Designing a small helical binder for a thioredoxin

Let us begin with a tryptophan. It sits in a loop of our target, a thioredoxin from Hyellaceae, just ahead of the cysteine pair that thioredoxins use to reduce disulfides.

Here is the target: MFSNVNEETFLEEVLQSSQPVLVHFWAPWCGLCRMIDPMLEQLQKSLDKPIKLVSINADDNFKLANAYRLRSLPTLLFFKDGSIQKRLDNFQGRDGVFSTIQHLIQQNQRVSG

And here is our starting design, a minibinder of 74 residues: PEEAKREAKELLEKLLEKIARMVEKGVPKEEIKAFIEEVKKIVRKLAMKGLLSQEITIEGFRIMGEVLTKIEAQ

Predicted complex (target, then binder):
């Protein structure tokens, strides 16, 4: 289950998080976006340490959408220690989404301690 | 299909132009905000029907967001 985040909670939930955070920007008009959250939750079951999963409705959070210069949805941003490590966007359908995200998370799942 | 998409894009452009004119004419910011909320509903509906591309939809929301930021600073 993703935590819903908005412009007022983004600093605390994403930038100040002690865990790596995967941010999913979505919108009601984005069909592929509906598959992202279940896919990420299933992928997380295979990780040694869970990462923080966050969803942001791009239609209701325009300052964040502008700050991260969204051009397509879904857009996934992987944050670690308050900075973006990877950006994934411009998906061409569902077939490559899972493997791309899995590769990203496995490369960056290491956390201190 | 293609004609409906062209009409949706033209509608969005006209709505954004009206917002710009409201700002230029000094319309009260609460009235501009209310109109923007209605435009957001229209754009969302058109996008859900597939009548606007993702790029155009995101650009529309971006422009409306910039206007909201501008009028709040005044």
């Amino acid at each position: 289950m993703f935590s819903n985040v908005n412009e007022e909670t983004f600093l605390e939930e994403v930038l100040q998080s002690s865990q790596p955070v995967l941010v999913h920007f979505w919108a009601p008009w984005c069909g592929l976006c509906r598959m992202i959250d279940p896919m990420l939750e299933q992928l997380q079951k295979s990780l040694d340490k869970p990462i923080k999963l966050v969803s942001i409705n791009a239609d209701d959070n325009f300052k964040l959408a502008n700050a991260y210069r969204l051009r397509s949805l879904p857009t996934l941003l992987f944050f670690k220690d308050g900075s973006i490590q990877k950006r994934l966007d411009n998906f061409q359908g569902r077939d490559g989404v899972f493997s791309t995200i899995q590769h990203l998370i496995q490369q960056n799942q290491r956390v201190s301690g | 299909p293609e004609e409906a998409k062209r009409e949706a894009k033209e509608l969005l452009e006209k709505l954004l132009e009206k917002i710009a004119r409201m700002v230029e004419k000094g319309v009260p910011k609460e009235e501009i905000k209310a109109f923007i909320e209605e435009v957001k509903k229209i754009v969302r509906k058109l996008a859900m029907k597939g009548l606007l591309s993702q790029e155009i939809t995101i650009e529309g929301f971006r422009i409306m967001g910039e206007v909201l930021t501008k009028i709040e600073a005044q």

Every verdict on binding comes from a prediction, so structures and outcomes alike are computed rather than measured.

That tryptophan is the target's W29. At the outset, the binder surrounds it with A47 and M48 from its second helix and Q54, T57 and I58 from its third. Nearby, binder F61 rests against target D59, and binder R44 forms salt bridges with target D59 and D60. Each candidate carries one replacement made in the template, meaning the best design so far.

1. Following A47→F, the complex with the target is predicted to be less stable. In the template, this alanine on the binder's second helix lies against target W29. With phenylalanine there, the binder cannot be placed on the target with confidence. A methyl group fits where a ring may not, so crowding is a reasonable inference. We keep the alanine.

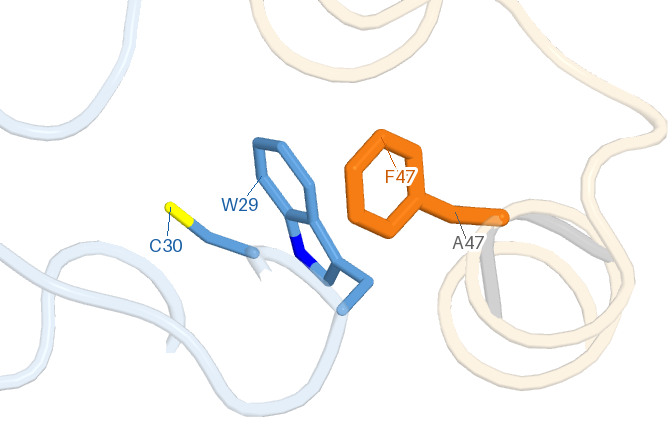
A47→F laid onto the template's pose near target W29 and C30, with the old side chain gray, the new one orange and target residues blue. The close-ups each come from a single predicted structure, whose polar contacts are dashed; the text goes by what most predictions agree on, which may be fewer bonds.

2. When E55→Y is applied, contact with the target should strengthen. The glutamate, on the third helix, only grazes target R71, and the tyrosine finds no lasting partner, so its own contacts do not explain the gain. The differences appear elsewhere: binder K40 now forms a salt bridge with target D60 and leans on target F62, while binder F61 reaches target W29. Perhaps the binder settles differently. This candidate becomes the template.

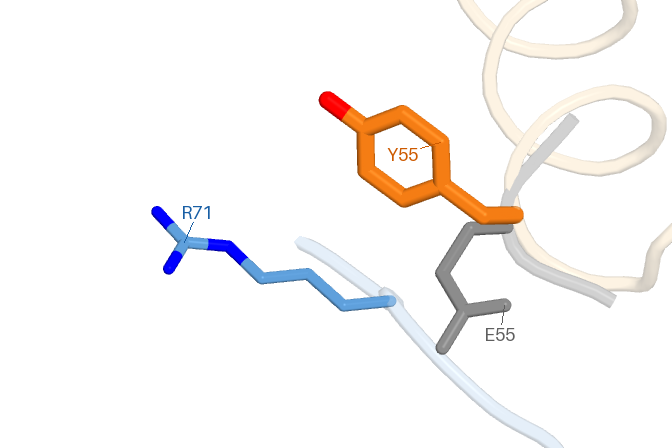
E55→Y on the binder, shown with target R71.

3. The M48→F candidate should bind the target less tightly than the template. This methionine on the second helix covers target P28 and W29, and with phenylalanine no reliable arrangement of the complex emerges. An aliphatic chain can adapt to those neighbouring rings, whereas a broad, rigid aromatic group probably cannot. Methionine stays.

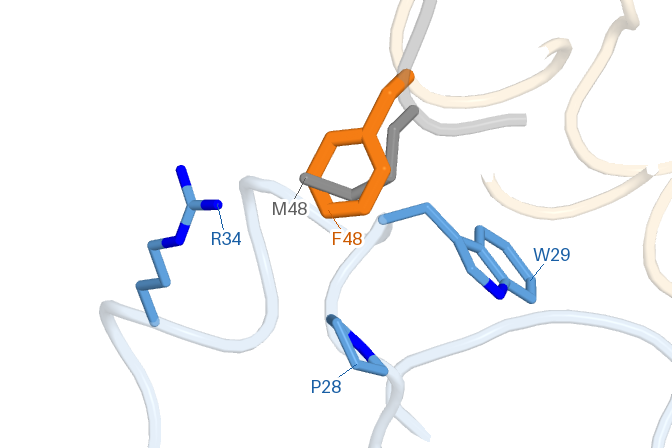
M48→F beside target P28, W29 and R34.

4. Under I58→F, predicted binding to the target is worse. From the third helix, the isoleucine nestles between target W29 and the loop bearing target R71 and S72. The candidate's position on the target is uncertain, leaving us no new contacts to inspect. Both side chains are hydrophobic, so size or shape is the likely difficulty, and the template stands.

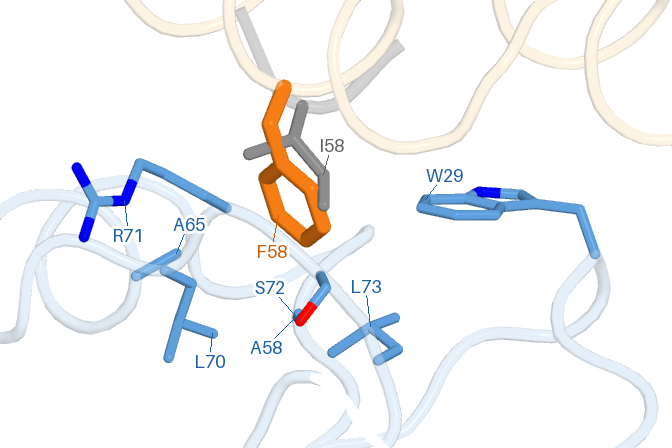
I58→F among target residues including W29, L70, R71, S72 and L73.

5. What F61→K is expected to do to binding is reduce it sharply. The phenylalanine, also on the third helix, touches target W29, D59 and F62. You might imagine lysine pairing with that aspartate, but the candidate yields no trustworthy bound structure. The likely cost is losing a ring between the target's aromatic side chains while putting a charge in a sheltered place. We set it aside.

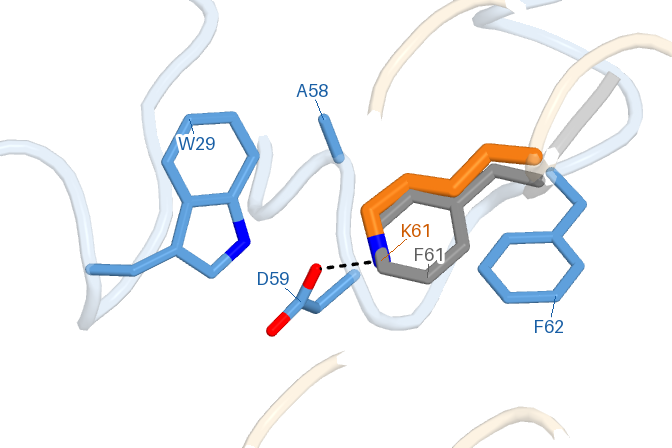
F61→K with target W29, A58, D59 and F62.

6. Now take R62→K: computed binding worsens. The third-helix arginine lies against target N66 and has a backbone hydrogen bond with it, and lysine preserves both. Elsewhere, binder R44 gains packing against target D59, while binder F61 loses touch with target W29. That loss may matter, though the contacts at the replaced position offer no explanation. Arginine remains.

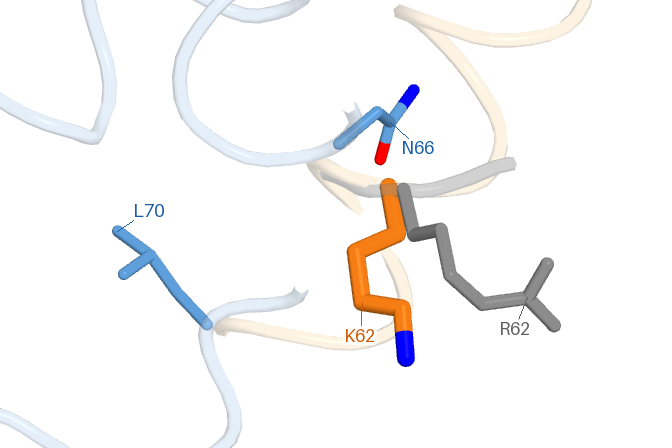
R62→K near target N66 and L70.

7. Following K40→F, the modelled complex is far less stable. This lysine on the second helix pairs its charge with target D60 and lays its chain against target F62. With phenylalanine, we have no dependable picture of the complex. A ring could offer packing but cannot form a salt bridge, which suggests that the charge matters here. We retain the lysine.

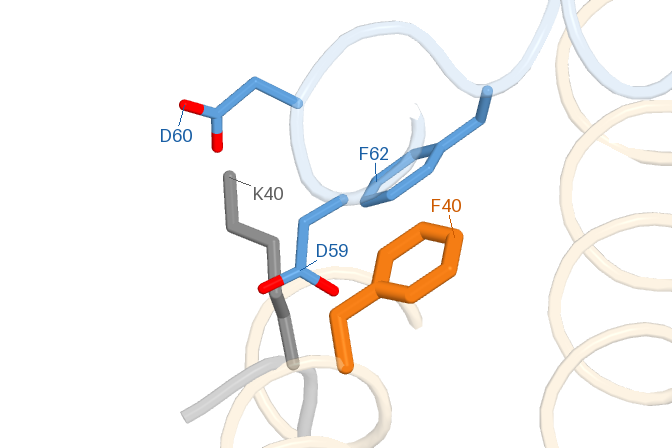
K40→F alongside target D59, D60 and F62.

8. When F61→Y is applied, the binder's hold on the target should strengthen greatly. Tyrosine keeps the ring's contacts with target W29, D59 and F62, adds target A58, and hydrogen bonds to target W29 and D59. The added hydroxyl plausibly satisfies polar groups at the edge of a hydrophobic pocket. Around it, binder I58 extends to target L70 and L73, and binder R44 settles against target D59. Binder Q54 gives up its packing with target L73, and binder R62 its backbone hydrogen bond with target N66. This is our new template, carrying both Y55 and Y61.

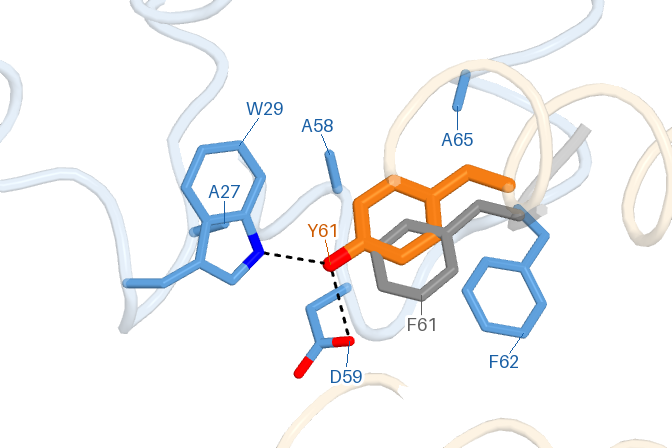
F61→Y amid target A27, W29, A58, D59, F62 and A65.

9. Made in this template, the I58→F candidate should bind the target far less tightly. Phenylalanine meets the same target residues as isoleucine: W29, L70, R71, S72 and L73. But binder R62 loses target R69 and its hydrogen bond to the backbone of target L70, although it regains its backbone bond with target N66. Binder I36 also parts from target F62. The larger ring seems to keep its own partners at the expense of other contacts, so isoleucine stays.

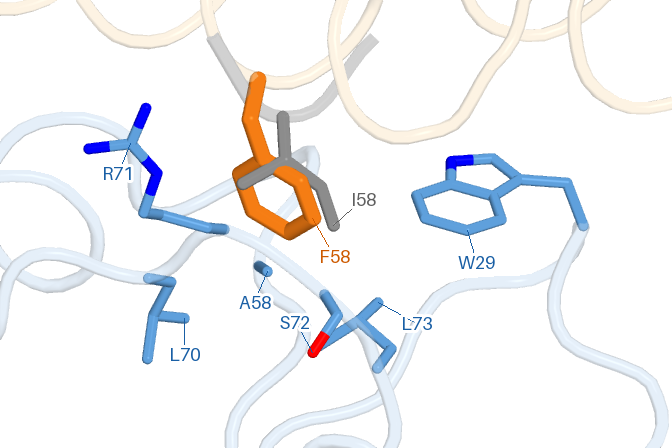
I58→F with target W29, A58, L70, R71, S72 and L73.

10. Under E66→D, predicted binding is essentially unaffected. The glutamate on the binder's third helix only brushes the target's N66, and the shorter aspartate does the same. Shortening a side chain so loosely engaged presumably costs little. The template is unchanged.

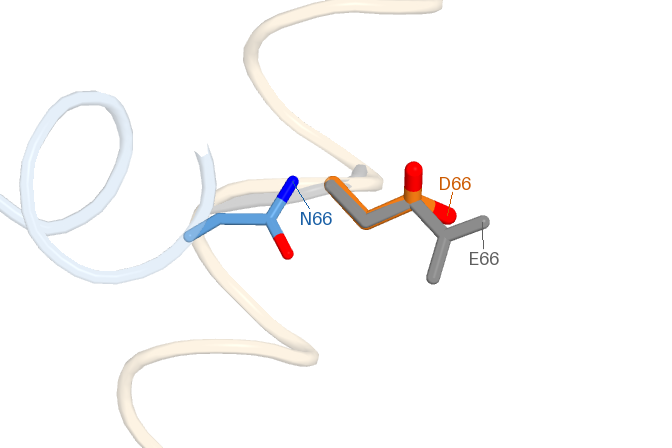
The binder's E66→D next to the target's N66.

11. What M48→L does to computed binding, relative to the template, is next to nothing. Leucine covers target P28 and W29 just as methionine does. Recall that phenylalanine fares worse here: the position appears to accept a medium-sized aliphatic chain more readily than a ring. With no clear gain, we continue with methionine.

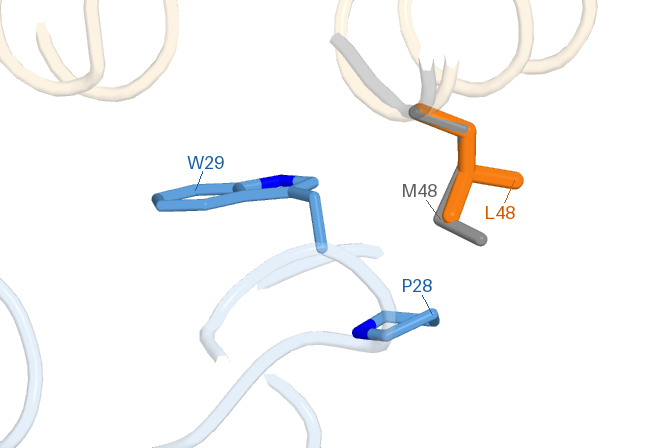
M48→L beside target P28 and W29.

12. Now consider Y61→W: predicted binding worsens severely. Tryptophan still touches target W29, A58, D59 and F62, and even reaches target A27 and L73, but the tyrosine's hydrogen bonds are gone. Binder I58 loses target L70 and L73, and binder I36 loses target F62, while binder R62 recovers its backbone bond with target N66. Apparently a wider ring cannot make up for lost polar pairing and disturbed packing. We keep tyrosine.

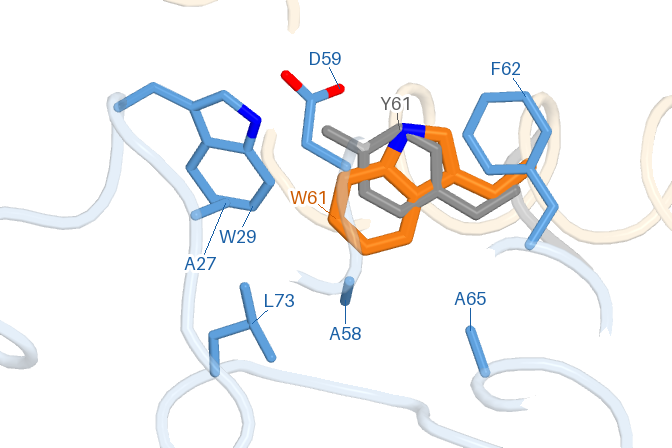
Y61→W among target residues including A27, W29, D59, F62 and L73.

13. Following Y61→R, the complex is expected to be much less stable. Of the tyrosine's partners, arginine retains only target F62, and it forms no salt bridge with target D59. Indeed, binder R44 loses both its salt bridge and its packing with that aspartate, and binder I36 leaves target F62. As with lysine, a flexible, charged chain seems poorly suited to this pocket. The template stands.

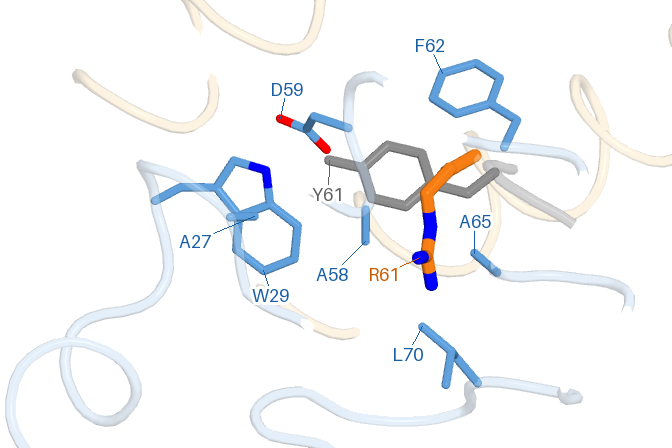
Y61→R with target residues including W29, A58, D59 and F62.

14. When L68→W is applied, contact with the target should weaken greatly. The leucine, toward the end of the third helix, sits against F62 and K63 on a helix of the target. Tryptophan makes no persistent contact there. Binder I36, I58 and R62 also lose their packing with target F62, L73 and R69 respectively, though binder R62 regains its backbone bond with target N66. The indole is probably too bulky for this spot, and we keep leucine.

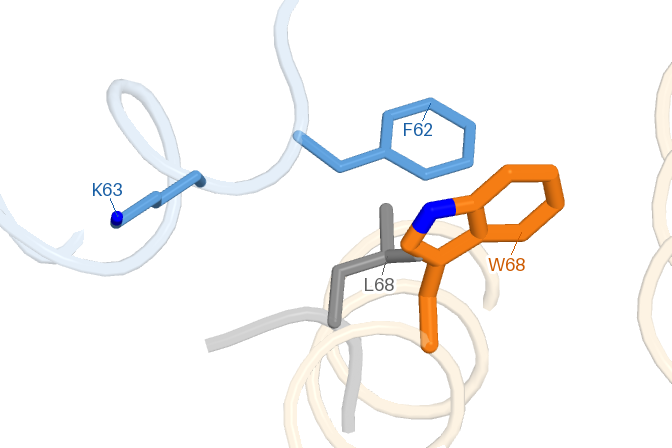
L68→W near target F62 and K63.

15. The E72→I candidate should bind the target about as well as the template. Near the binder's C terminus, the glutamate lies along target K63 and forms a salt bridge with it, whereas isoleucine hardly reaches that lysine. An ion pair at the rim competes with water, which may be why losing this one matters so little. The replacement is not carried forward.

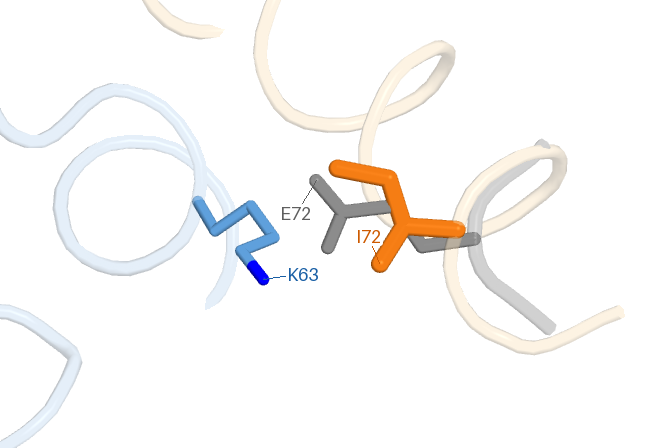
E72→I alongside target K63.

16. Under Y55→W, modelled binding is about the same. Tyrosine skims target R71 and S72, and tryptophan skims only R71. Neither ring is closely engaged, which fits the idea that the earlier gain at this position is indirect. Tyrosine stays in the template.

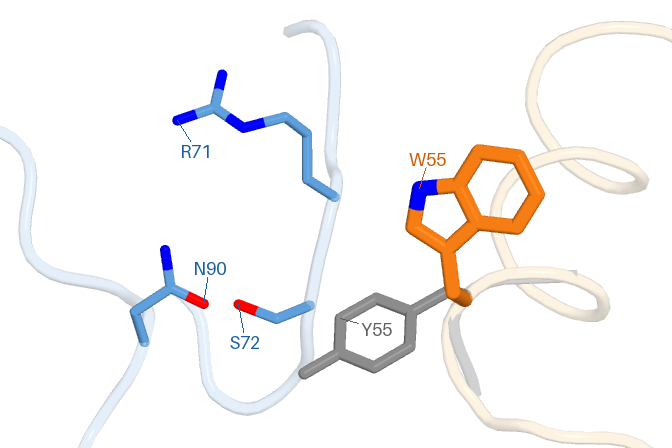
Y55→W with target R71, S72 and N90.

17. What E66→L is predicted to do to binding is essentially nothing. Leucine, like the glutamate it replaces, makes only glancing contact with the target's N66. Taken with the aspartate result, this suggests that neither length nor charge counts for much here. We retain glutamate.

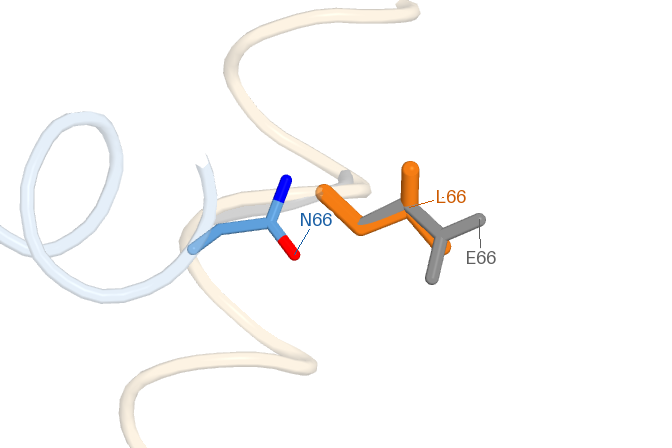
The binder's E66→L next to the target's N66.

Our best design overall is therefore candidate 8, E55→Y/F61→Y. It is predicted to bind far better than the starting design, and its interface is modelled with confidence.

Here is its sequence: PEEAKREAKELLEKLLEKIARMVEKGVPKEEIKAFIEEVKKIVRKLAMKGLLSQYITIEGYRIMGEVLTKIEAQ

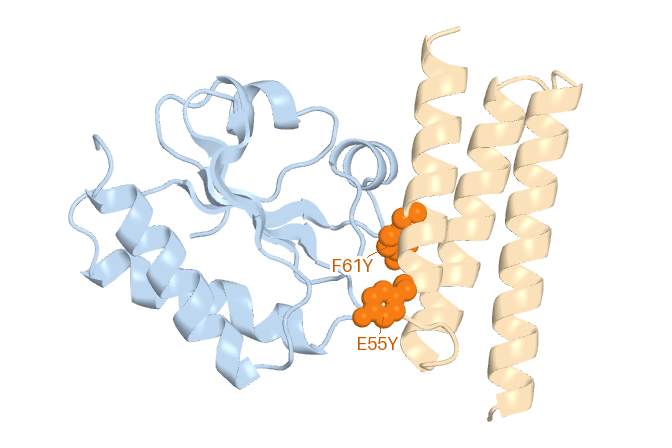
The whole final complex, with the target pale blue, the binder pale orange and the side chains of E55→Y/F61→Y as orange spheres.

So what does this target want from a binder? Above all, the predictions favor tyrosine at binder position 61, with its ring against target W29 and F62 and hydrogen bonds to target W29 and D59. Around the target's tryptophan, they favor modest side chains on the binder: alanine at 47, methionine or leucine at 48, and isoleucine at 58. Binder Q54 and T57 complete that enclosure, though no candidate tests them.

Farther along, the predictions favor binder K40 facing target D60 and F62, binder L68 against target F62 and K63, and arginine over lysine at binder position 62, beside target N66, R69 and L70. Binder R44 pairs with target D59, and binder I36 and M64 meet target F62, again untested. At binder position 55, tyrosine is favored over glutamate and tryptophan serves about equally, for reasons the contacts leave open. Binder positions 66 and 72 tolerate the replacements we have seen.

What the predictions disfavor is a bulky ring at binder position 40, 47, 48, 58 or 68, and either tryptophan or a positive charge at 61. Against this surface, they reward a side chain that fits its space and meets its polar neighbours over one that simply covers more ground.